# A nanobody interface on acetoacetate decarboxylase

The nanobody covers a largely hydrophobic surface of acetoacetate decarboxylase from Actinomycetes, where a leucine-rich helix lies beside several strands and their neighbouring loops. All structures and outcomes described here are computed, and none has been checked by experiment.

Target sequence: MAVETGDGAARTHLVLGQEIRMPVRIRTAHAFMASYLVPVAAAQRLIDYSGLRVLGLPGGRAMCTMVFVEYVDGDLGPYHEFGVSFMVRHHTATGGGTLADLRGLLGGSAGVFIHRLPVDGEFTLAAGRGIWGFPKELADFDVTHHGVRRGALRQNGALIAELTVRPGLPTPLRRGAGASFDAYSHIDGVTRCTRWEMAPTGMRARPGGAELVLGDHPWAAELASLGLPRRAVSASTVERLAMVFEDAVVV

Starting nanobody sequence: QVQLQESGGGLVQAGDSLRLSCAASGRITDNTLVGWFRQAPGKEREFVAASLWKNYYADSVKGRFTISRNNAKNTVYLQMNSLKPEDTAVYYCVAIDLASLGGFAPAKDGVYWGQGTQVTVSS

Computed backbone of the complex, before any changes:
């Protein structure tokens, strides 16, 4: 339950009996991820419920990203997270086509829609759903965030996905430099936009370098339906990720 | 940090050609989206050309301008033929490396812009 404290003032939320002051800060997290180019039509069908438009790259391609995050120190306590996300147009964009989408991407207006966001903590599940409308659900994690990164996601004993990522070369991002972009989420017919601020340290990236195994689970079938290519367009590792999550707004 | 530096601008007459170059301090790969924008005095910055697996052009320059790149030299080019006074603008190089996005949307710091080079086309 959110407590309104006035016009433009900091807000608090009540999550399982604890007050959470906005913005939420994550001081230390580890992450690794892989991005795949999939048909725009397949991605759009999967997220059409959101009311958002997938950002189209040349050749009718969309970017789908799978990420494992280990939250070590932050306002929501420690937990593991897996995300399935798609790059999307800004929610106010009108018209489309590849040229318009390239303009938006180069102009910095693209955002990210979070389709799936399983976690292994009850508190973060309640916080994510209640504060931001993030579609968190419980799942089981077996994750290594050093050397060759590996994450296996299971639910009720069934494998959903296993992602292995080899670290690439250091990226050109400055240490501690912040990045801010729009992240979108959807629960119960409502799409929300949340401003994310990210500060990665020790980020490495490469083309390829990911291996993905899909299990026998509805979410695995969903990912398979995207027509995932064997080779990822990108794989990344982040040694330390700091984050700030602002309040969500309905869009 | 990737830095982009444009060169090759200047004063030319209508009908002339110019070739702009953009040198990147970091790596350019096949998965780097590169592009050119331009801004005429008193106007908004407008898209000119982009390259990611294919080349794309604004209607106003299609058939006259050609974007190209030499990834081994970390350089992007814009060949501008049959120049018109309407092409007068500051031209900016821009790049995003898809392989380094890390699953995030391009943040402000993930889109690299050059400082621009002036192209002036007289009648």
């Amino acid at each position: 339950m959110a407590v309104e404290t006035g016009d433009g003032a900091a807000r608090t939320h009540l999550v399982l009996g604890q007050e959470i002051r906005m913005p939420v800060r994550i001081r230390t997290a580890h992450a690794f991820m892989a991005s795949y180019l999939v048909p725009v039509a397949a991605a759009q069908r999967l997220i059409d419920y959101s009311g958002l438009r997938v950002l189209g790259l040349p050749g009718g391609r969309a970017m789908c990203t799978m990420v494992f995050v280990e939250y070590v120190d932050g306002d929501l306590g420690p937990y593991h997270e897996f995300g399935v996300s798609f790059m999307v147009r800004h929610h106010t964009a009108t018209g489309g086509g590849t040229l318009a989408d390239l303009r938006g991407l180069l102009g910095g207006s693209a955002g990210v829609f979070i389709h799936r966001l399983p976690v292994d903590g009850e508190f973060t599940l309640a916080a994510g759903r209640g504060i931001w409308g993030f579609p968190k659900e419980l799942a089981d994690f077996d994750v290594t965030h050093h050397g060759v990164r590996r994450g296996a996601l299971r639910q009720n004993g069934a494998l959903i996905a296993e992602l292995t990522v080899r670290p690439g070369l250091p990226t050109p991002l400055r240490r501690g430099a912040g990045a801010s972009f729009d992240a979108y989420s959807h629960i119960d017919g409502v799409t929300r936009c949340t401003r994310w601020e990210m500060a990665p340290t020790g980020m490495r990236a490469r083309p390829g370098g990911a291996e993905l195994v899909l299990g026998d689970h509805p979410w695995a079938a969903e990912l398979a339906s995207l027509g995932l290519p064997r080779r990822a367009v990108s794989a990344s590792t982040v040694e330390r990720l700091a984050m700030v999550f602002e309040d969500a707004v309905v869009v | 940090q990737v830095q982009l530096q444009e060169s090759g601008g200047g004063l030319v007459q209508a009908g002339d050609s110019l070739r702009l170059s953009c040198a990147a301090s970091g790596r350019i790969t096949d998965n780097t989206l590169v592009g050119w924008f331009r801004q005429a005095p008193g106007k908004e910055r407008e898209f000119v050309a982009a390259s990611l697996w294919k080349n794309y052009y604004a209607d106003s320059v299609k058939g006259r301008f050609t974007i190209s790149r030499n990834n081994a030299k970390n350089t992007v080019y814009l060949q501008m033929n049959s120049l018109k006074p309407e092409d007068t603008a500051v031209y900016y190089c821009v790049a995003i490396d898809l392989a380094s996005l890390g699953g995030f949307a391009p943040a402000k710091d993930g889109v690299y812009w050059g400082q621009g080079t002036q192209v002036t086309v007289s009648s």

Residues are numbered sequentially along each chain, without an antibody numbering scheme. At the start, the binder's Leu33, Phe37, Val94, Ile96 and Val111 gather around Leu106 of the target helix. The binder's CDR2 loop lies against target Leu57 and Pro58, while CDR3 reaches across the strands to Phe181 and Met198. Each round applies one or more swaps to the reference, the best design so far.

## CDR3 on the target's strands

Round 1 combines F104Y and Y112F in CDR3 and is predicted to be neutral. Tyr104 keeps phenylalanine's contacts with target Phe181 and Met198 and adds Val67 and Trp196. Phe112 packs against target Arg174, whereas tyrosine only grazed Leu173. The added contacts bring no clear advantage, and neither swap is kept.

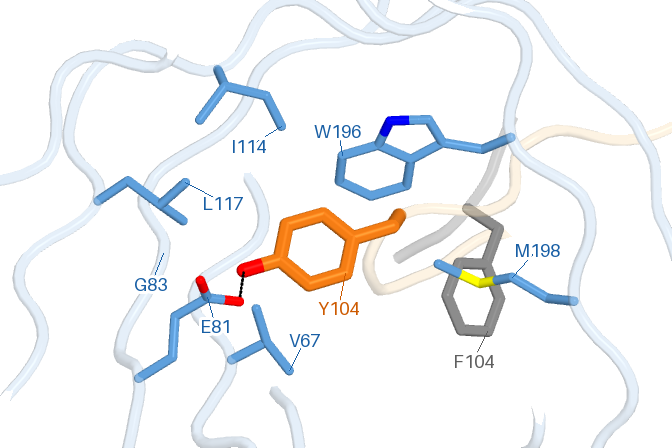
F104Y near target Val67, Trp196 and Met198, with the old side chain gray, the new one orange and target residues blue. The close-ups each come from a single predicted structure, whose polar contacts are dashed; the description keeps to bonds found in a majority of the models.

In round 2, F104Y alone leaves the modelled interface about as good as before. Tyrosine holds on to target Met198 but loses Phe181. Its hydroxyl appears tolerated without being useful, so Phe104 stays.

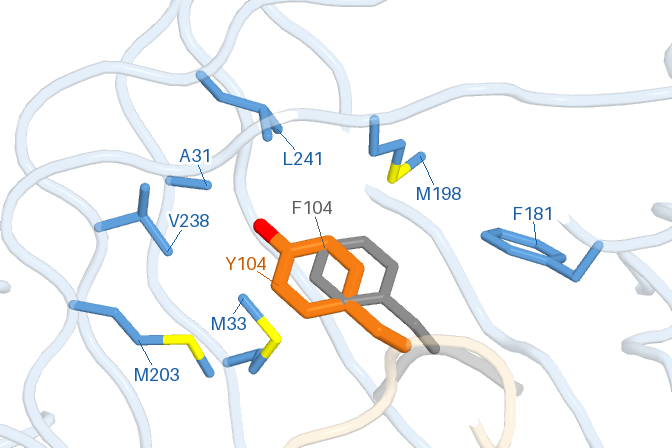
F104Y with target Phe181, Met198 and Met203.

Round 3 introduces A105G in CDR3, which is expected to enhance affinity. Alanine packed against target Gly111 and Phe181, while glycine merely brushes Val112. Nearby, binder Leu101 gains target Met87, Phe104 gains Pro200, and the Gly102 backbone hydrogen-bonds to Ser35, although binder Asn31 and Ile96 lose their packing. Glycine's small size and backbone freedom probably let the loop settle differently. This design becomes the reference.

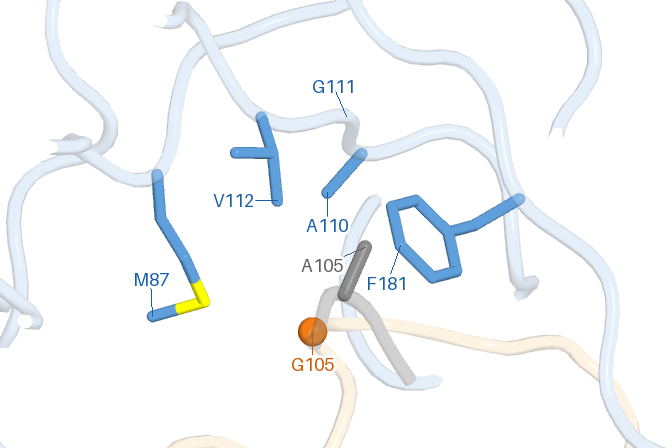
A105G beside target Gly111, Val112 and Phe181.

G102T, the CDR3 swap in round 4, is predicted to be deleterious. Threonine packs against target Met33 and Met203 but gives up glycine's backbone hydrogen bond to Ser35. A side chain that branches right beside the backbone may fit this stretch poorly, and Gly102 is retained.

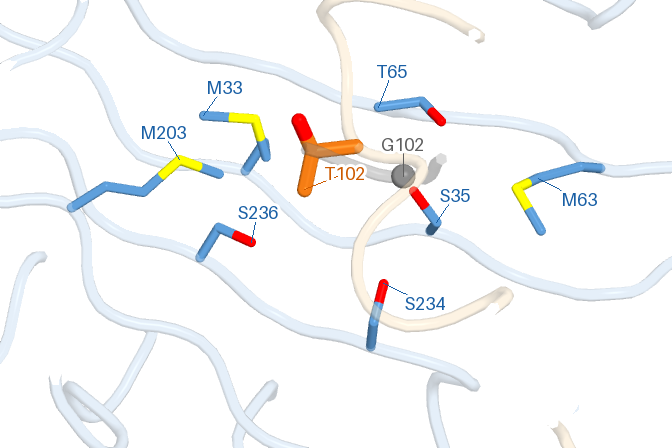
G102T among target Met33, Ser35 and Met203.

## CDR3 between the helix and the Arg174 loop

With V111L in round 5, the modelled interface improves. Leucine, like valine, packs against target Leu106. Binder Ile96 regains that residue and Trp53 packs against target Leu57, while the Gly102 bond to Ser35 disappears. The longer side chain may help seat its neighbours, though the contacts leave the cause uncertain. Leu111 enters the reference.

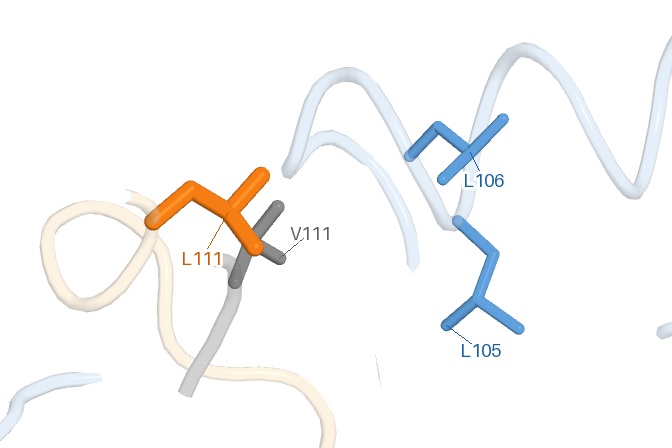
V111L next to target Leu105 and Leu106.

Round 6 makes the swap L101I, with no appreciable change in predicted affinity. Leucine rests on target Met87 and Leu105, which isoleucine touches only lightly. This greasy patch seems to accept either isomer, and the reference keeps leucine.

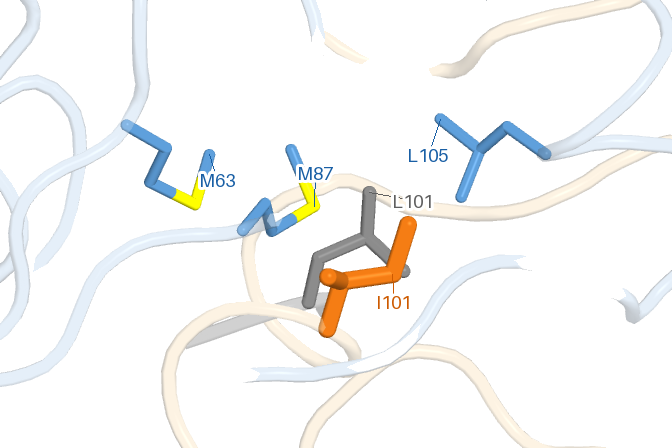
L101I with target Met63, Met87 and Leu105.

Round 7 applies F104Y to the current reference and is predicted to be neutral. Phenylalanine here contacts target Met198, Pro200, Met203, Val238 and Leu241, while tyrosine retains only Met198. Such broad packing appears dispensable, but the swap offers no gain and is dropped.

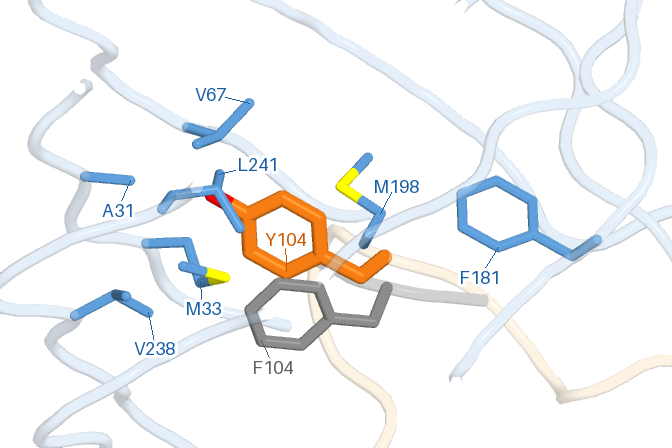
F104Y near target Met198, Val238 and Leu241.

G110S, in round 8, is expected to leave affinity much the same. Neither glycine nor serine makes a lasting target contact, which may explain the tolerance. Binder Pro106 gains target Phe181 as Ile96 loses Leu106, and the reference is unchanged.

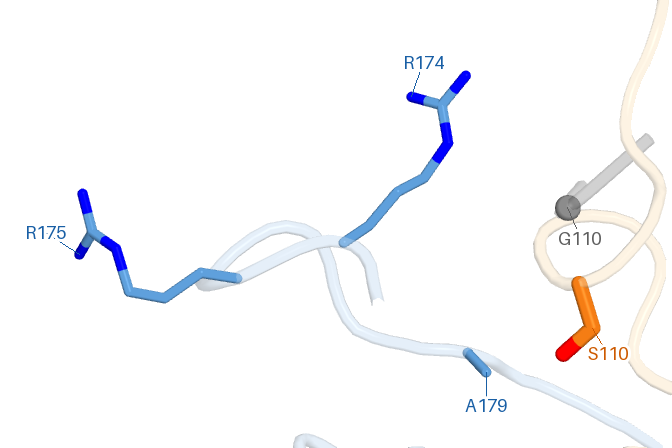
G110S near target Arg174, Arg175 and Ala179.

Round 9 brings together L101I, F104V, D109G and L111I, a combination predicted to be beneficial. Ile101 adds target Met63 to the Met87 and Leu105 contacts, and the smaller Val104 keeps just Met198 and Pro200. Gly109 skims target Arg174, Ala177 and Gly178, where aspartate skimmed Ala179 and Ser180. Ile111 still packs against target Leu106, and its backbone now hydrogen-bonds to Arg174.

Binder Pro106 and Ala107 also gain packing on the strands, while Ile96 and Leu98 lose some of theirs. CDR3 may now fit more closely against the target loop, but no single swap can take the credit. All four are carried forward.

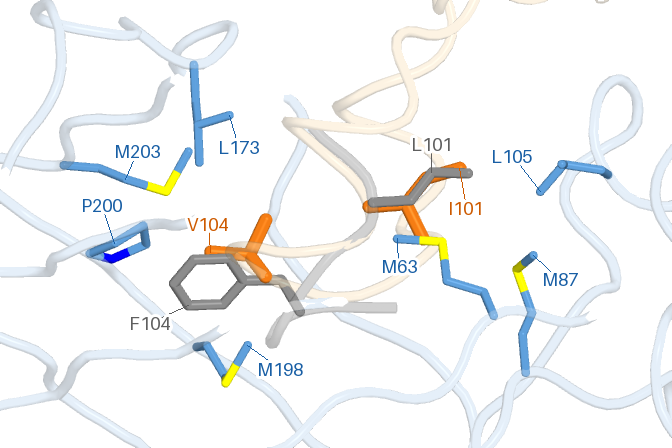
F104V and L101I with target Met63, Met87, Leu105, Met198 and Pro200.

In round 10, I111T is predicted to be neutral. Threonine trades isoleucine's packing on target Leu106 and backbone bond to Arg174 for a hydrogen bond to the Leu106 backbone. A polar contact can apparently compensate here, though Ile111 remains in the reference.

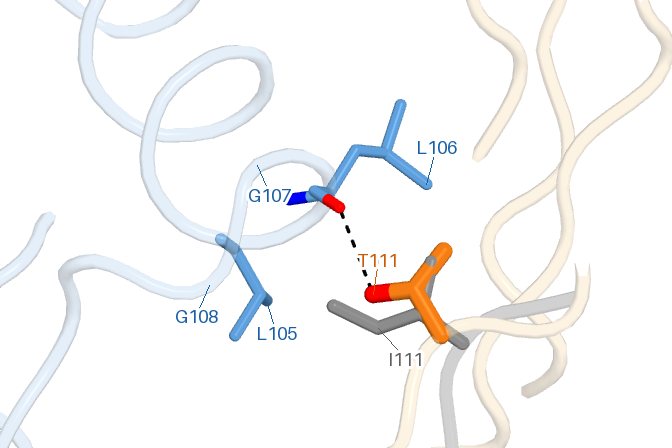
I111T beside target Leu105, Leu106 and Gly107.

Round 11 tries G105N, and the modelled interface deteriorates sharply. Glycine lay lightly against target Phe181, whereas asparagine grazes Leu173 and Ala179. Despite gains at binder Ile96 and Leu98, Ile101 loses target Leu105, Val104 loses Pro200 and Pro106 loses Gly111. Together with the alanine comparison, this suggests that a side chain at 105 disturbs the seating of the loop. Glycine stays.

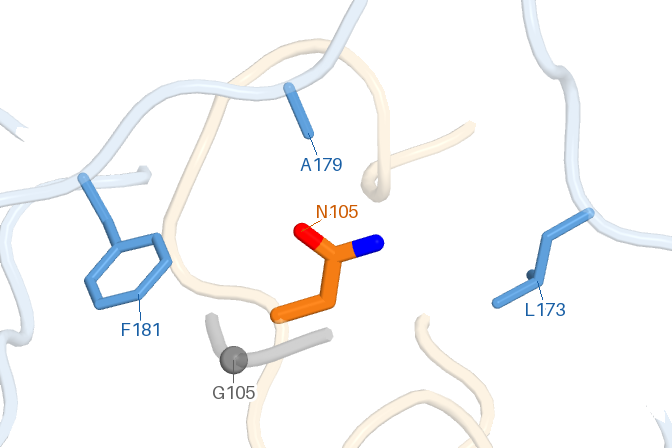
G105N near target Leu173, Ala179 and Phe181.

## The CDR loops across the helix and strands

Round 12 pairs L33V in CDR1 with G102N in CDR3 and is expected to enhance affinity. Val33 keeps target Leu106 but gives up Leu102 and Leu105. Where Gly102 made only glancing contacts, asparagine hydrogen-bonds to target Ser35 and to both the side chain and backbone of Ser236, and packs against Ser234 and Ala235. Binder Gly109 also gains a backbone hydrogen bond with target Gly178.

An amide can both donate and accept hydrogen bonds, and it reaches farther than threonine's hydroxyl, so it plausibly suits this serine cluster. The swaps are not tested separately, however, and both join the reference.

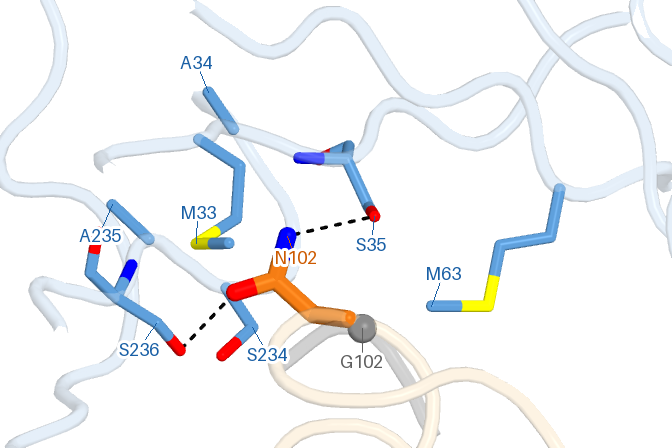
G102N among target Ser35, Ser234, Ala235 and Ser236.

Round 13 combines L52I and Y57L in CDR2 with S100R and G109L in CDR3, and is predicted to be strongly deleterious. Ile52 keeps target Pro58 but exchanges Leu57 for Leu102. Binder position 57 only grazes target Leu99 before and after, and Arg100, like serine, finds no firm partner. Leu109 packs against target Gly178, Ala179 and Pro200 in place of glycine's backbone bonds to Arg174 and Gly178. Binder Tyr56, Leu98 and Ile101 lose packing too. The damage cannot be assigned to one swap, and all are discarded.

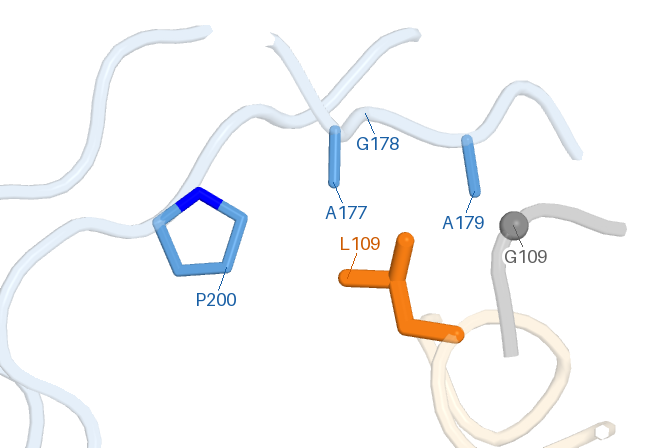
G109L with target Gly178, Ala179 and Pro200.

A50S, in round 14, is expected to reduce affinity greatly. Alanine in CDR2 packs against target Leu102, but the serine variant cannot be placed reliably on the target, so its contacts are unknown. Burying a hydroxyl against leucine may be costly. Ala50 is retained.

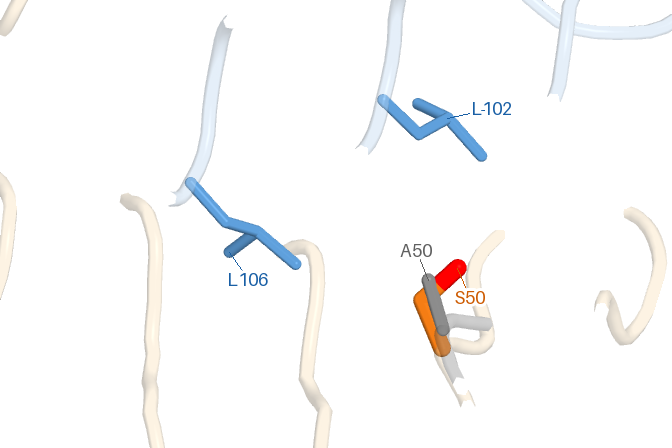
A50S, laid onto the earlier design's pose, with target Leu102 and Leu106.

With W53V in round 15, the modelled interface deteriorates severely. The CDR2 tryptophan spans target Leu37, Leu57, Pro58 and Arg61, whereas valine makes no stable contact. The binder shifts, forming some new contacts while Val33, Phe47 and Ala50 lose packing on the helix. The broad indole ring probably anchors the binder's orientation, and it stays.

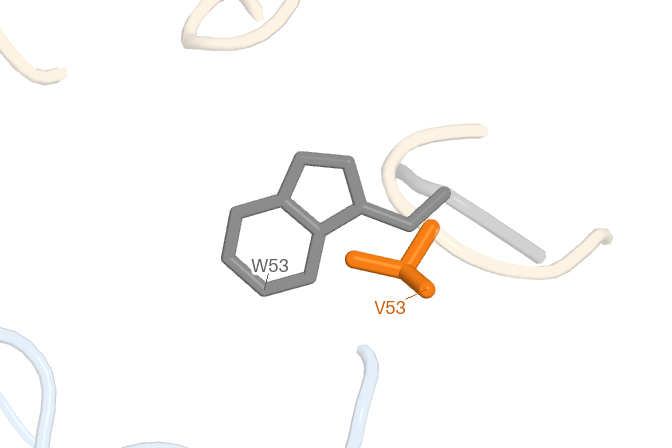
W53V, with the old binder laid onto the new pose and no target residue close enough to draw.

## CDR3 beside Arg174 and Gly178

Round 16 makes the swap G109V, which is predicted to be neutral. Valine replaces the backbone bonds to target Arg174 and Gly178 with packing on Leu173 and Ala179, while binder Val104 loses Pro200 and Tyr112 loses Arg174. Those bonds seem replaceable, but without a gain the reference keeps glycine.

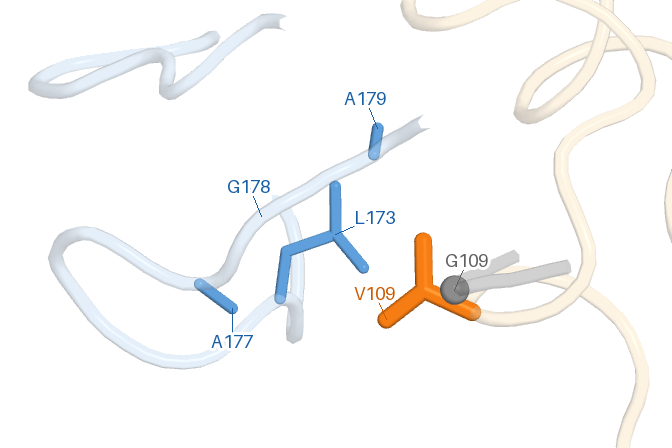
G109V beside target Leu173, Gly178 and Ala179.

G109W, in round 17, is expected to reduce affinity sharply. Tryptophan also forfeits the backbone bonds, and reaches target Leu173, Pro200 and Met203. Binder Ile101 loses target Leu105, and Asn102 loses Ala235 and its bond to the Ser236 backbone. Since valine is tolerated, the likely problem is bulk that displaces the rest of CDR3. The swap is not kept.

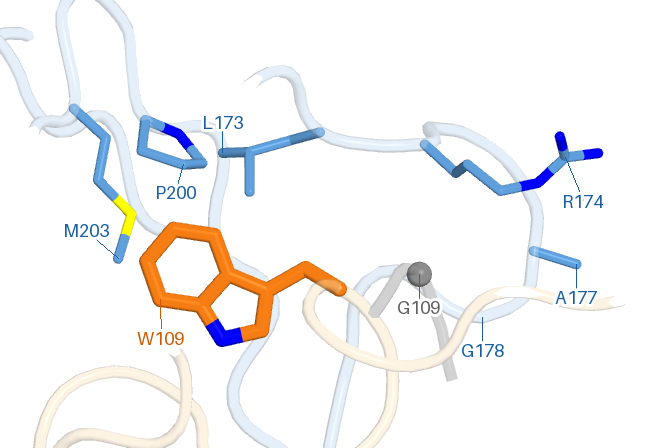
G109W among target Leu173, Pro200 and Met203.

## The interface as a whole

The best design is the one from round 12, which is predicted to be far better than the start and has a confidently modelled interface. It carries L33V, L101I, G102N, F104V, A105G, D109G and V111I.

Final nanobody sequence: QVQLQESGGGLVQAGDSLRLSCAASGRITDNTVVGWFRQAPGKEREFVAASLWKNYYADSVKGRFTISRNNAKNTVYLQMNSLKPEDTAVYYCVAIDLASINGVGPAKGGIYWGQGTQVTVSS

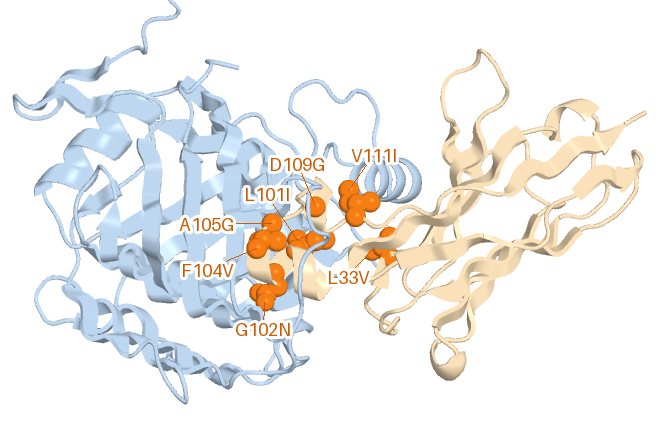
The final complex, with the target pale blue, the binder pale orange and side chains that differ from the start as orange spheres.

The predictions favor hydrophobic cover for the target helix, supplied by binder Val33, Phe37, Phe47, Tyr56, Val94, Ile96 and Ile111, although threonine also serves at 111. They favor a small nonpolar residue at binder position 50 against target Leu102, and a large aromatic at 53 against Leu57 and Pro58.

In CDR3, they favor an aliphatic residue at 101 over target Met87 and Leu105, and glycine at 105. Asparagine at 102 appears to suit the target's serines, though its support comes only from a paired swap. Position 104 accepts varied hydrophobic side chains, and 109 accepts glycine or valine. The changes to avoid are serine at 50, a small residue such as valine at 53, threonine at 102, asparagine at 105 and a side chain as bulky as tryptophan at 109.